Engineer: The target is a DUF2141 domain-containing protein from Croceitalea, possibly a single domain of it: MKQILASFLLLVLTSAMTLNAQSQDMGKIRVFVTEASNDKGNMIIGLYNSEKEWLEKVYVGMVSEIKNGKCEVLFEKIPYGNYAVSLFHDKNNNKKFDMFLGFMPKEDYGTSNDAKGNFGPPKWEDAKFTLSQEEKSITIKL

The starting minibinder is: QKKKELIKELEKLEKAFEKLEKEMEKLAKKGDGGDGDDENEFISLLIKYMHYQIRYKYILKLLLQ

Predicted starting complex, target first:
């Protein structure tokens, strides 16, 4: 009786340890963008993983086409943690990222949590969200 | 006096634009061999440039009041 119970308890503990060892602390971040003013050009999307590098250096960047004023991107194999997204609609369709005298209307950019800056760029604290499960979905309205 | 401070900030932004444009040009010249790190760096510069443009437009709006 006691040996069987001890063996069962050891098996349960081993199984739990194996499950934790196989448990990934990584997930996916799915970003839906809505209400783009047109489908011209591309959406330029940056995922940031720290306040220090917010709006300075992306962790992962993506470029997406736009259809019916919408786009969707999926960031995969993302460690659990805190993140923020900044994006803009590049209407010029810059195959070479044409930078000559480009102006973007203010409605052509978005940030996670719809964070807006009043007299400067959006703040990390307002834009941040947590990835702590298999997938986190956010929607950014332009 | 306040206008003079805003004009100085515009001048700083114009210099920052020149620097960013040079960095983006350098990276675009590497474009044939680009990998994920080069693409991330280019996207970083694009988004940074966009936020500088938003700040620039805001300062212009203040000067026109």
């Amino acid at each position: 009786m006691k040996q069987i119970l001890a063996s069962f308890l050891l098996l349960v503990l081993t199984s739990a340890m194996t499950l934790n060892a196989q448990s990934q602390d990584m997930g996916k971040i799915r970003v839906f963008v809505t209400e783009a003013s047109n489908d011209k050009g591309n959406m330029i999307i940056g995922l940031y993983n720290s306040e220090k590098e917010w709006l300075e250096k992306v962790y992962v960047g993506m470029v997406s086409e736009i259809k019916n004023g919408k786009c969707e991107v999926l960031f995969e194999k993302i460690p659990y943690g805190n993140y923020a997204v900044s994006l803009f609609h590049d209407k010029n369709n810059n195959k070479k990222f044409d930078m000559f005298l480009g102006f973007m209307p203010k409605e052509d950019y978005g940030t996670s949590n719809d964070a807006k800056g009043n007299f400067g760029p959006p703040k990390w604290e307002d834009a941040k969200f947590t990835l702590s499960q298999e997938e986190k979905s956010i929607t950014i309205k332009l | 006096q306040k206008k003079k401070e805003l004009i100085k900030e515009l001048e700083k932004l114009e210099k920052a634009f020149e620097k960013l444009e040079k960095e983006m040009e350098k990276l675009a010249k590497k474009g044939d061999g680009g990998d994920g790190d080069d693409e991330n760096e280019f996207i970083s510069l694009l988004i940074k440039y966009m936020h500088y443009q938003i700040r620039y437009k805001y300062i212009l709006k203040l000067l026109l009041q």

Analyst: Every structure and binding outcome here is computed, with no affinity measurement behind it.

Engineer: Is the prediction a gain, a loss or no change from G36Q/L46M?

Analyst: A gain, so this becomes the incumbent. Both sit in the binder's second helix. Flexible M46 keeps the leucine's contact with target F88 and trades F97 for I44, while Q36 grazes target G61. Methionine may fit this hydrophobic patch better, but neither mutation is tested alone.

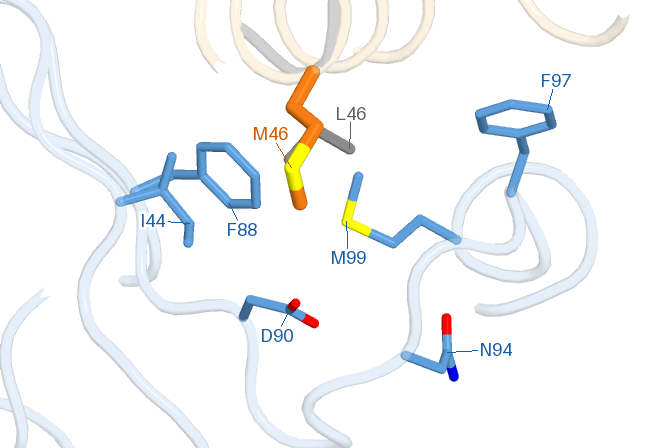
L46M near target I44, F88 and F97, with the old side chain gray, the new one orange and target residues blue. These views use one predicted model apiece and draw its polar contacts as dashes; only those that persist from model to model count as bonds in the text.

Engineer: Tell me plainly whether I47V/Q53I is expected to help or harm binding.

Analyst: Harm. The shorter V47 still meets target F88 but no longer reaches S86, perhaps leaving a gap. Binder position 53 gives up target M99 for a faint touch on F103.

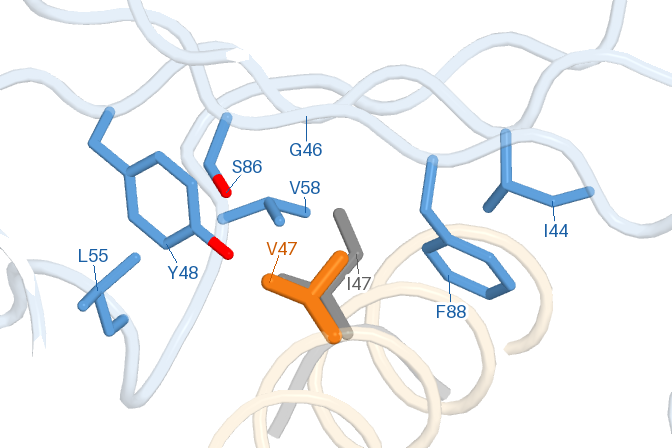
I47V with target S86 and F88.

Engineer: Is E21A/F42Q/M46V/I47L predicted to be the better binder?

Analyst: No, predicted worse. V46 keeps target F88 but loses I44, Q42 leaves target K95, and A21 drops a light contact with target F97. L47 adds target L87, so the thinner packing elsewhere may be the cost.

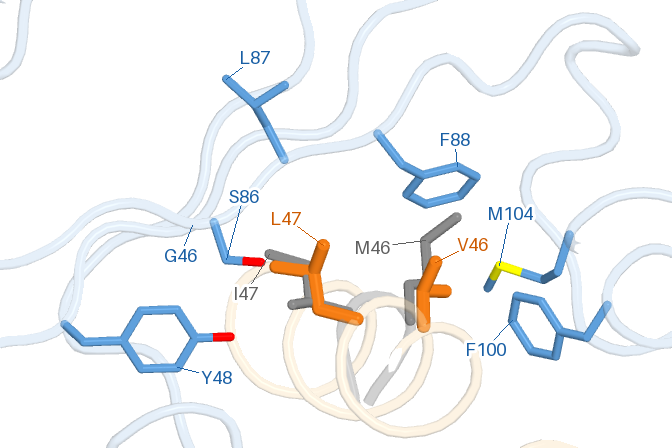
I47L and M46V near target S86, L87 and F88.

Engineer: True or false: E21D/Y49P weakens predicted binding.

Analyst: True, by a lot. P49 still meets target F97, but proline lacks the backbone hydrogen a helix needs and probably distorts the main binding helix. Binder H51 loses its hydrogen bond to target S86, and D21 no longer brushes target F97.

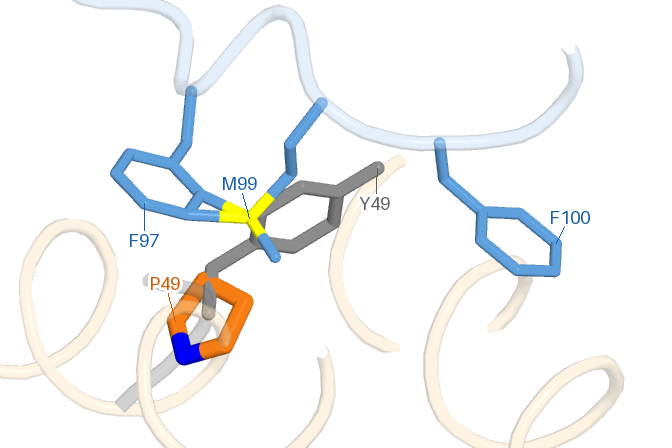
Y49P beside target F97, M99 and F100.

Engineer: Is F42E/I43L/I54L/Y56V modelled to bind worse than the incumbent?

Analyst: Yes, worse, although E42 forms a salt bridge with target K95 and L54 adds target F97. L43 loses target I44, and V56 loses a glancing contact with target F100. An exposed salt bridge may not repay lost hydrophobic packing.

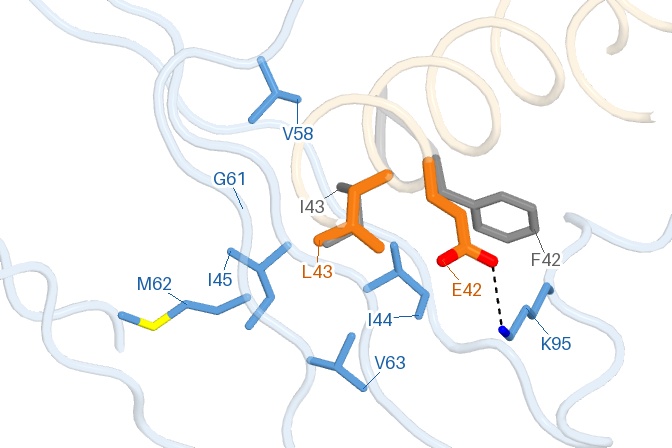
I43L and F42E with target I44, M62, V63 and K95.

Engineer: Gain, loss or no change in the prediction for Q36E/K57P?

Analyst: Loss. The binder gives up light contacts with target G61 at position 36, and with target F103 and M104 at 57. Its R55 also loses a hydrogen bond to the target's F119 backbone. Proline within the helix is again a plausible cause.

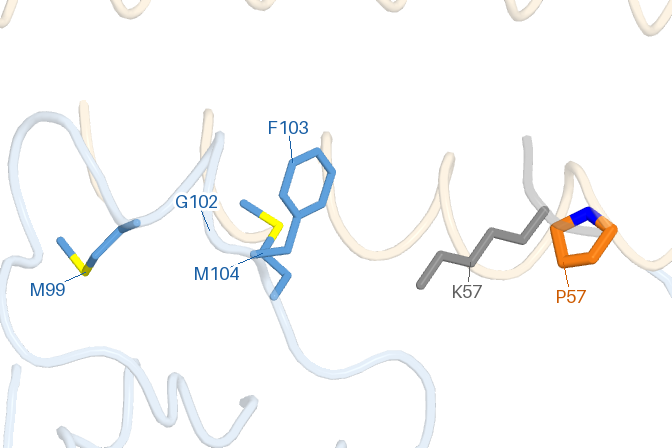
K57P near target F103 and M104.

Engineer: Should we expect F17L/S44Y/I47M/Y49F to help or harm?

Analyst: Harm, severely. No reliable bound arrangement emerges, so there are no new contacts to read. In the incumbent, the binder's small S44 lies against target K57 and hydrogen-bonds to the V58 backbone. Tyrosine might not fit there, and M47 could disturb the packing against target S86 and F88.

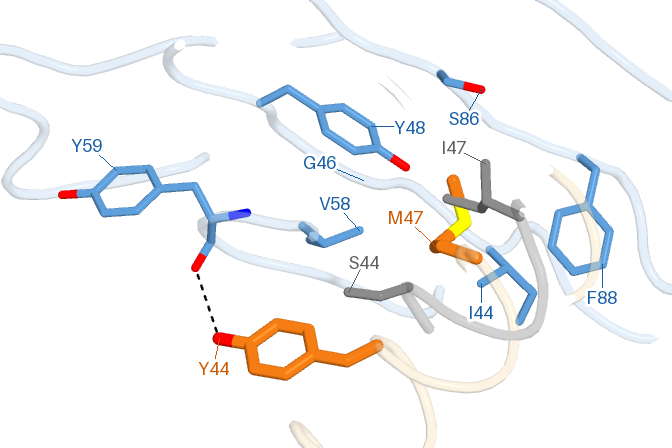
I47M and S44Y with target V58, S86 and F88.

Engineer: Is F17A/Y49F predicted to bind better?

Analyst: No, predicted comparable. F49 keeps the tyrosine's contact with target F97, and both it and the previously unengaged position 17 now meet target F100. The hydroxyl looks dispensable, which makes Y49F an unlikely cause of the previous collapse.

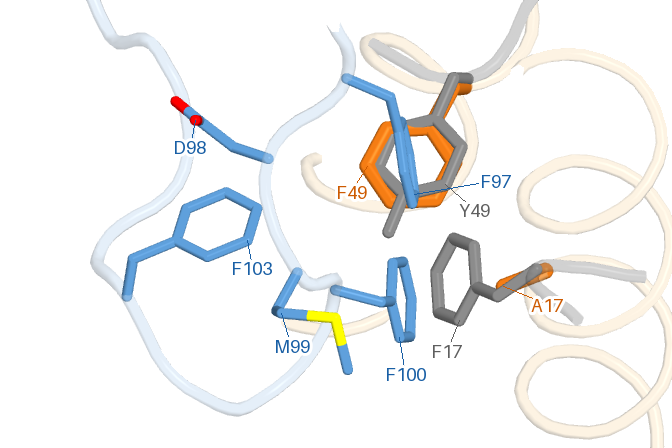
Y49F and F17A near target F97 and F100.

Engineer: True or false: F42A/Y52T makes a weaker binder in the prediction.

Analyst: False; it hardly shifts. A42 meets target F97 in place of K95, and T52 loses a marginal contact with target E56. Neither aromatic ring seems essential.

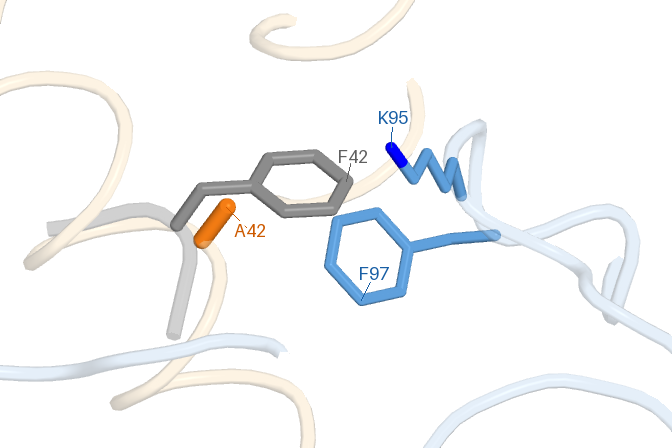
F42A with target K95 and F97.

Engineer: Is E23Q/A28M/R55W/Y58F expected to bind worse than the incumbent?

Analyst: No, they're comparable. W55 gives up arginine's hydrogen bond to the target's F119 backbone but lies against F119 and G120, possibly an even trade. F58 keeps target F119. In the first helix, M28 reaches target K95 and Q23 stays clear.

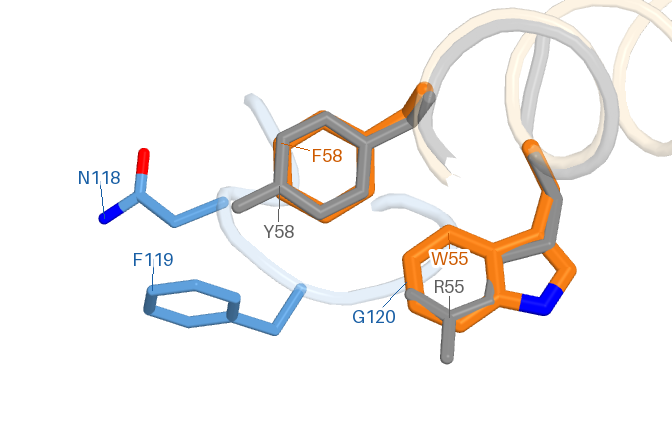
R55W and Y58F beside target F119 and G120.

Engineer: What is predicted for I43F/M50Y/Y56E/K57Q: gain, loss or no change?

Analyst: A large loss, and the binder shifts position. F43 keeps target I44 but loses G61, M62 and V63, while Y50 trades target F88 for M104. Binder E56 and Q57 lose their light contacts. The new rings may be too bulky to sit against the target's strands.

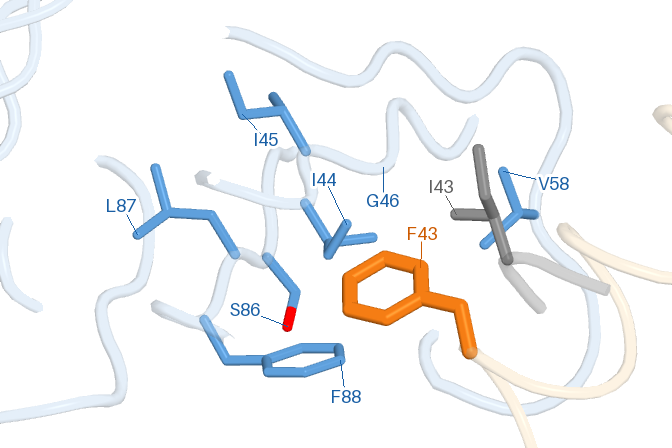
I43F near target I44, V58 and F88.

Engineer: Does E21I/I54V help or harm predicted binding?

Analyst: Neither, really. V54 rests against target Y109 as isoleucine does, so a smaller hydrophobic group appears sufficient. I21 swaps a slight touch on target F97 for packing with F100.

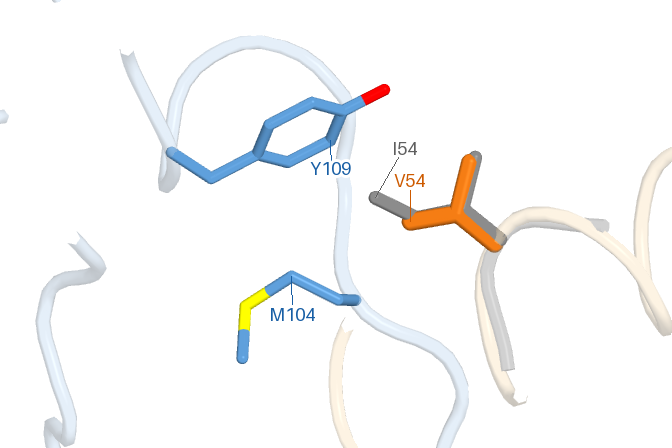
I54V with target M104 and Y109.

Engineer: Is H51R/K57G the better predicted binder?

Analyst: No, comparable. R51 gains a salt bridge with target E56 and meets P121, but loses histidine's hydrogen bond to target S86 and its contacts with Y109 and P122. Those changes may cancel. G57 just brushes target F103, so the lysine seems to add little.

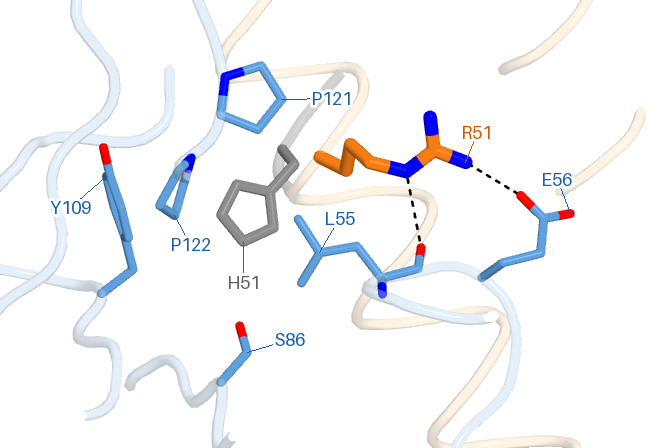
H51R with target L55, E56, S86 and P121.

Engineer: True or false: F17L/E21T/E25I/N40D lowers predicted affinity.

Analyst: False; it stays about level. D40, similar in shape to asparagine, keeps target V58 and V60 and the hydrogen bond to the G61 backbone. I25 picks up target F97, while L17 and T21 make no lasting contact. F17L's presence here further points to S44Y or I47M in the earlier collapse.

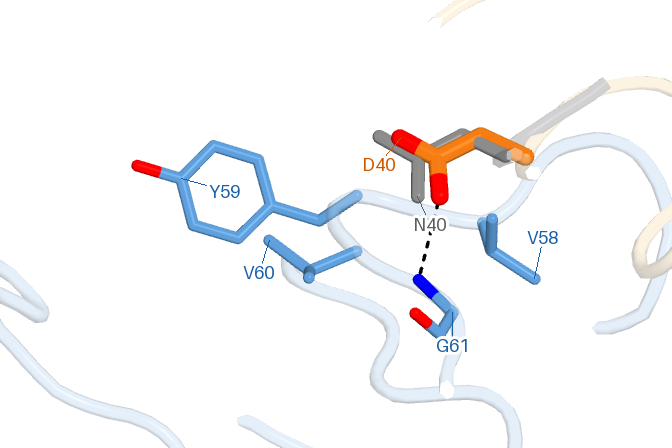
N40D beside target V58, V60 and G61.

Engineer: Is I43V/H51K/K57G/Y58D modelled to bind worse than the incumbent?

Analyst: No, it's better, and becomes the incumbent. V43 keeps target I44, G61 and M62 but releases V63, whose backbone now hydrogen-bonds with binder E39. K51 loses the bond to target S86, but forms a salt bridge with E56 and a hydrogen bond to the L55 backbone. D58 stays against target F119 and hydrogen-bonds to the G120 backbone, while G57 skims target G102. These polar partners may explain the gain, though no single mutation can take the credit.

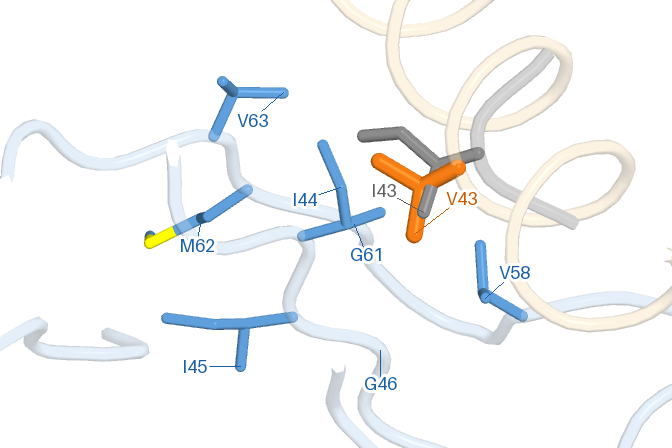
I43V with target I44, G61, M62 and V63.

Engineer: Gain, loss or no change predicted from E39D/F42Y/D58E/L62F?

Analyst: No change. The shorter D39 loses the hydrogen bond to target V63, and E58 bonds to the backbone of target F119 instead of G120. Y42 keeps target V63 and K95, and F62 keeps target F119. Binder R55 regains a bond to that residue's backbone, perhaps offsetting the loss.

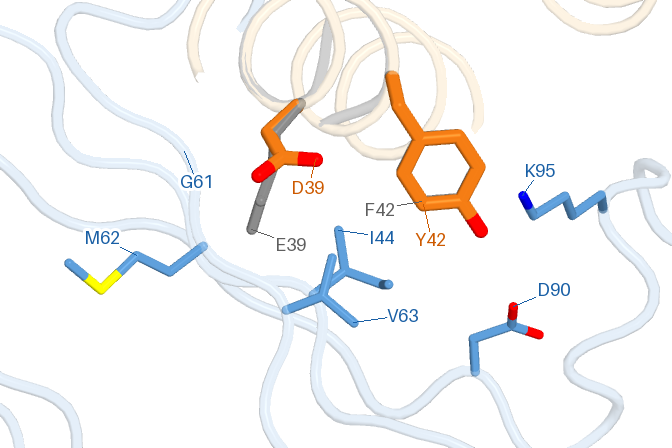
F42Y and E39D near target G61, V63 and K95.

Engineer: Which design comes out best overall?

Analyst: The one carrying G36Q/L46M and I43V/H51K/K57G/Y58D, predicted to bind far better than the start, with a confidently modelled interface: QKKKELIKELEKLEKAFEKLEKEMEKLAKKGDGGDQDDENEFVSLMIKYMKYQIRYGDILKLLLQ

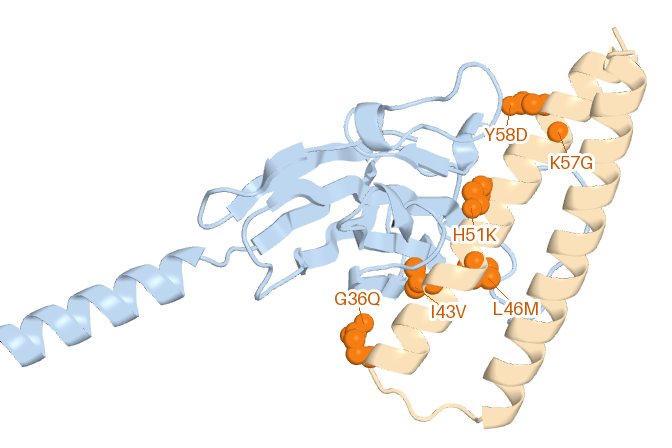
The final complex, with the target pale blue, the binder pale orange and side chains that differ from the start as orange spheres.

Engineer: So what does this target want from a binder?

Analyst: The predictions favor an unbroken second helix with a closely fitted aliphatic face. That means valine or isoleucine at 43 against target I44, G61 and M62, methionine at 46 and isoleucine at 47 against target F88, and methionine at 50 and a branched hydrophobic residue at 54 against target Y109. An aromatic ring at binder 49 suits target F97.

Around that face, they favor polar partners: binder Q36, E39, N40 and a small S44 for the target backbone from V58 to V63, binder K48 and K51 for target E56, and an acidic residue at binder 58 for the target's F119–G120 backbone. Binder positions 17, 21, 42 and 52 tolerate some variety.

They argue against proline in this helix, large rings at binder 43, 44 or 50, and valine at 46 or 47. Since every mutant combines mutations, each of these single-position preferences remains an inference.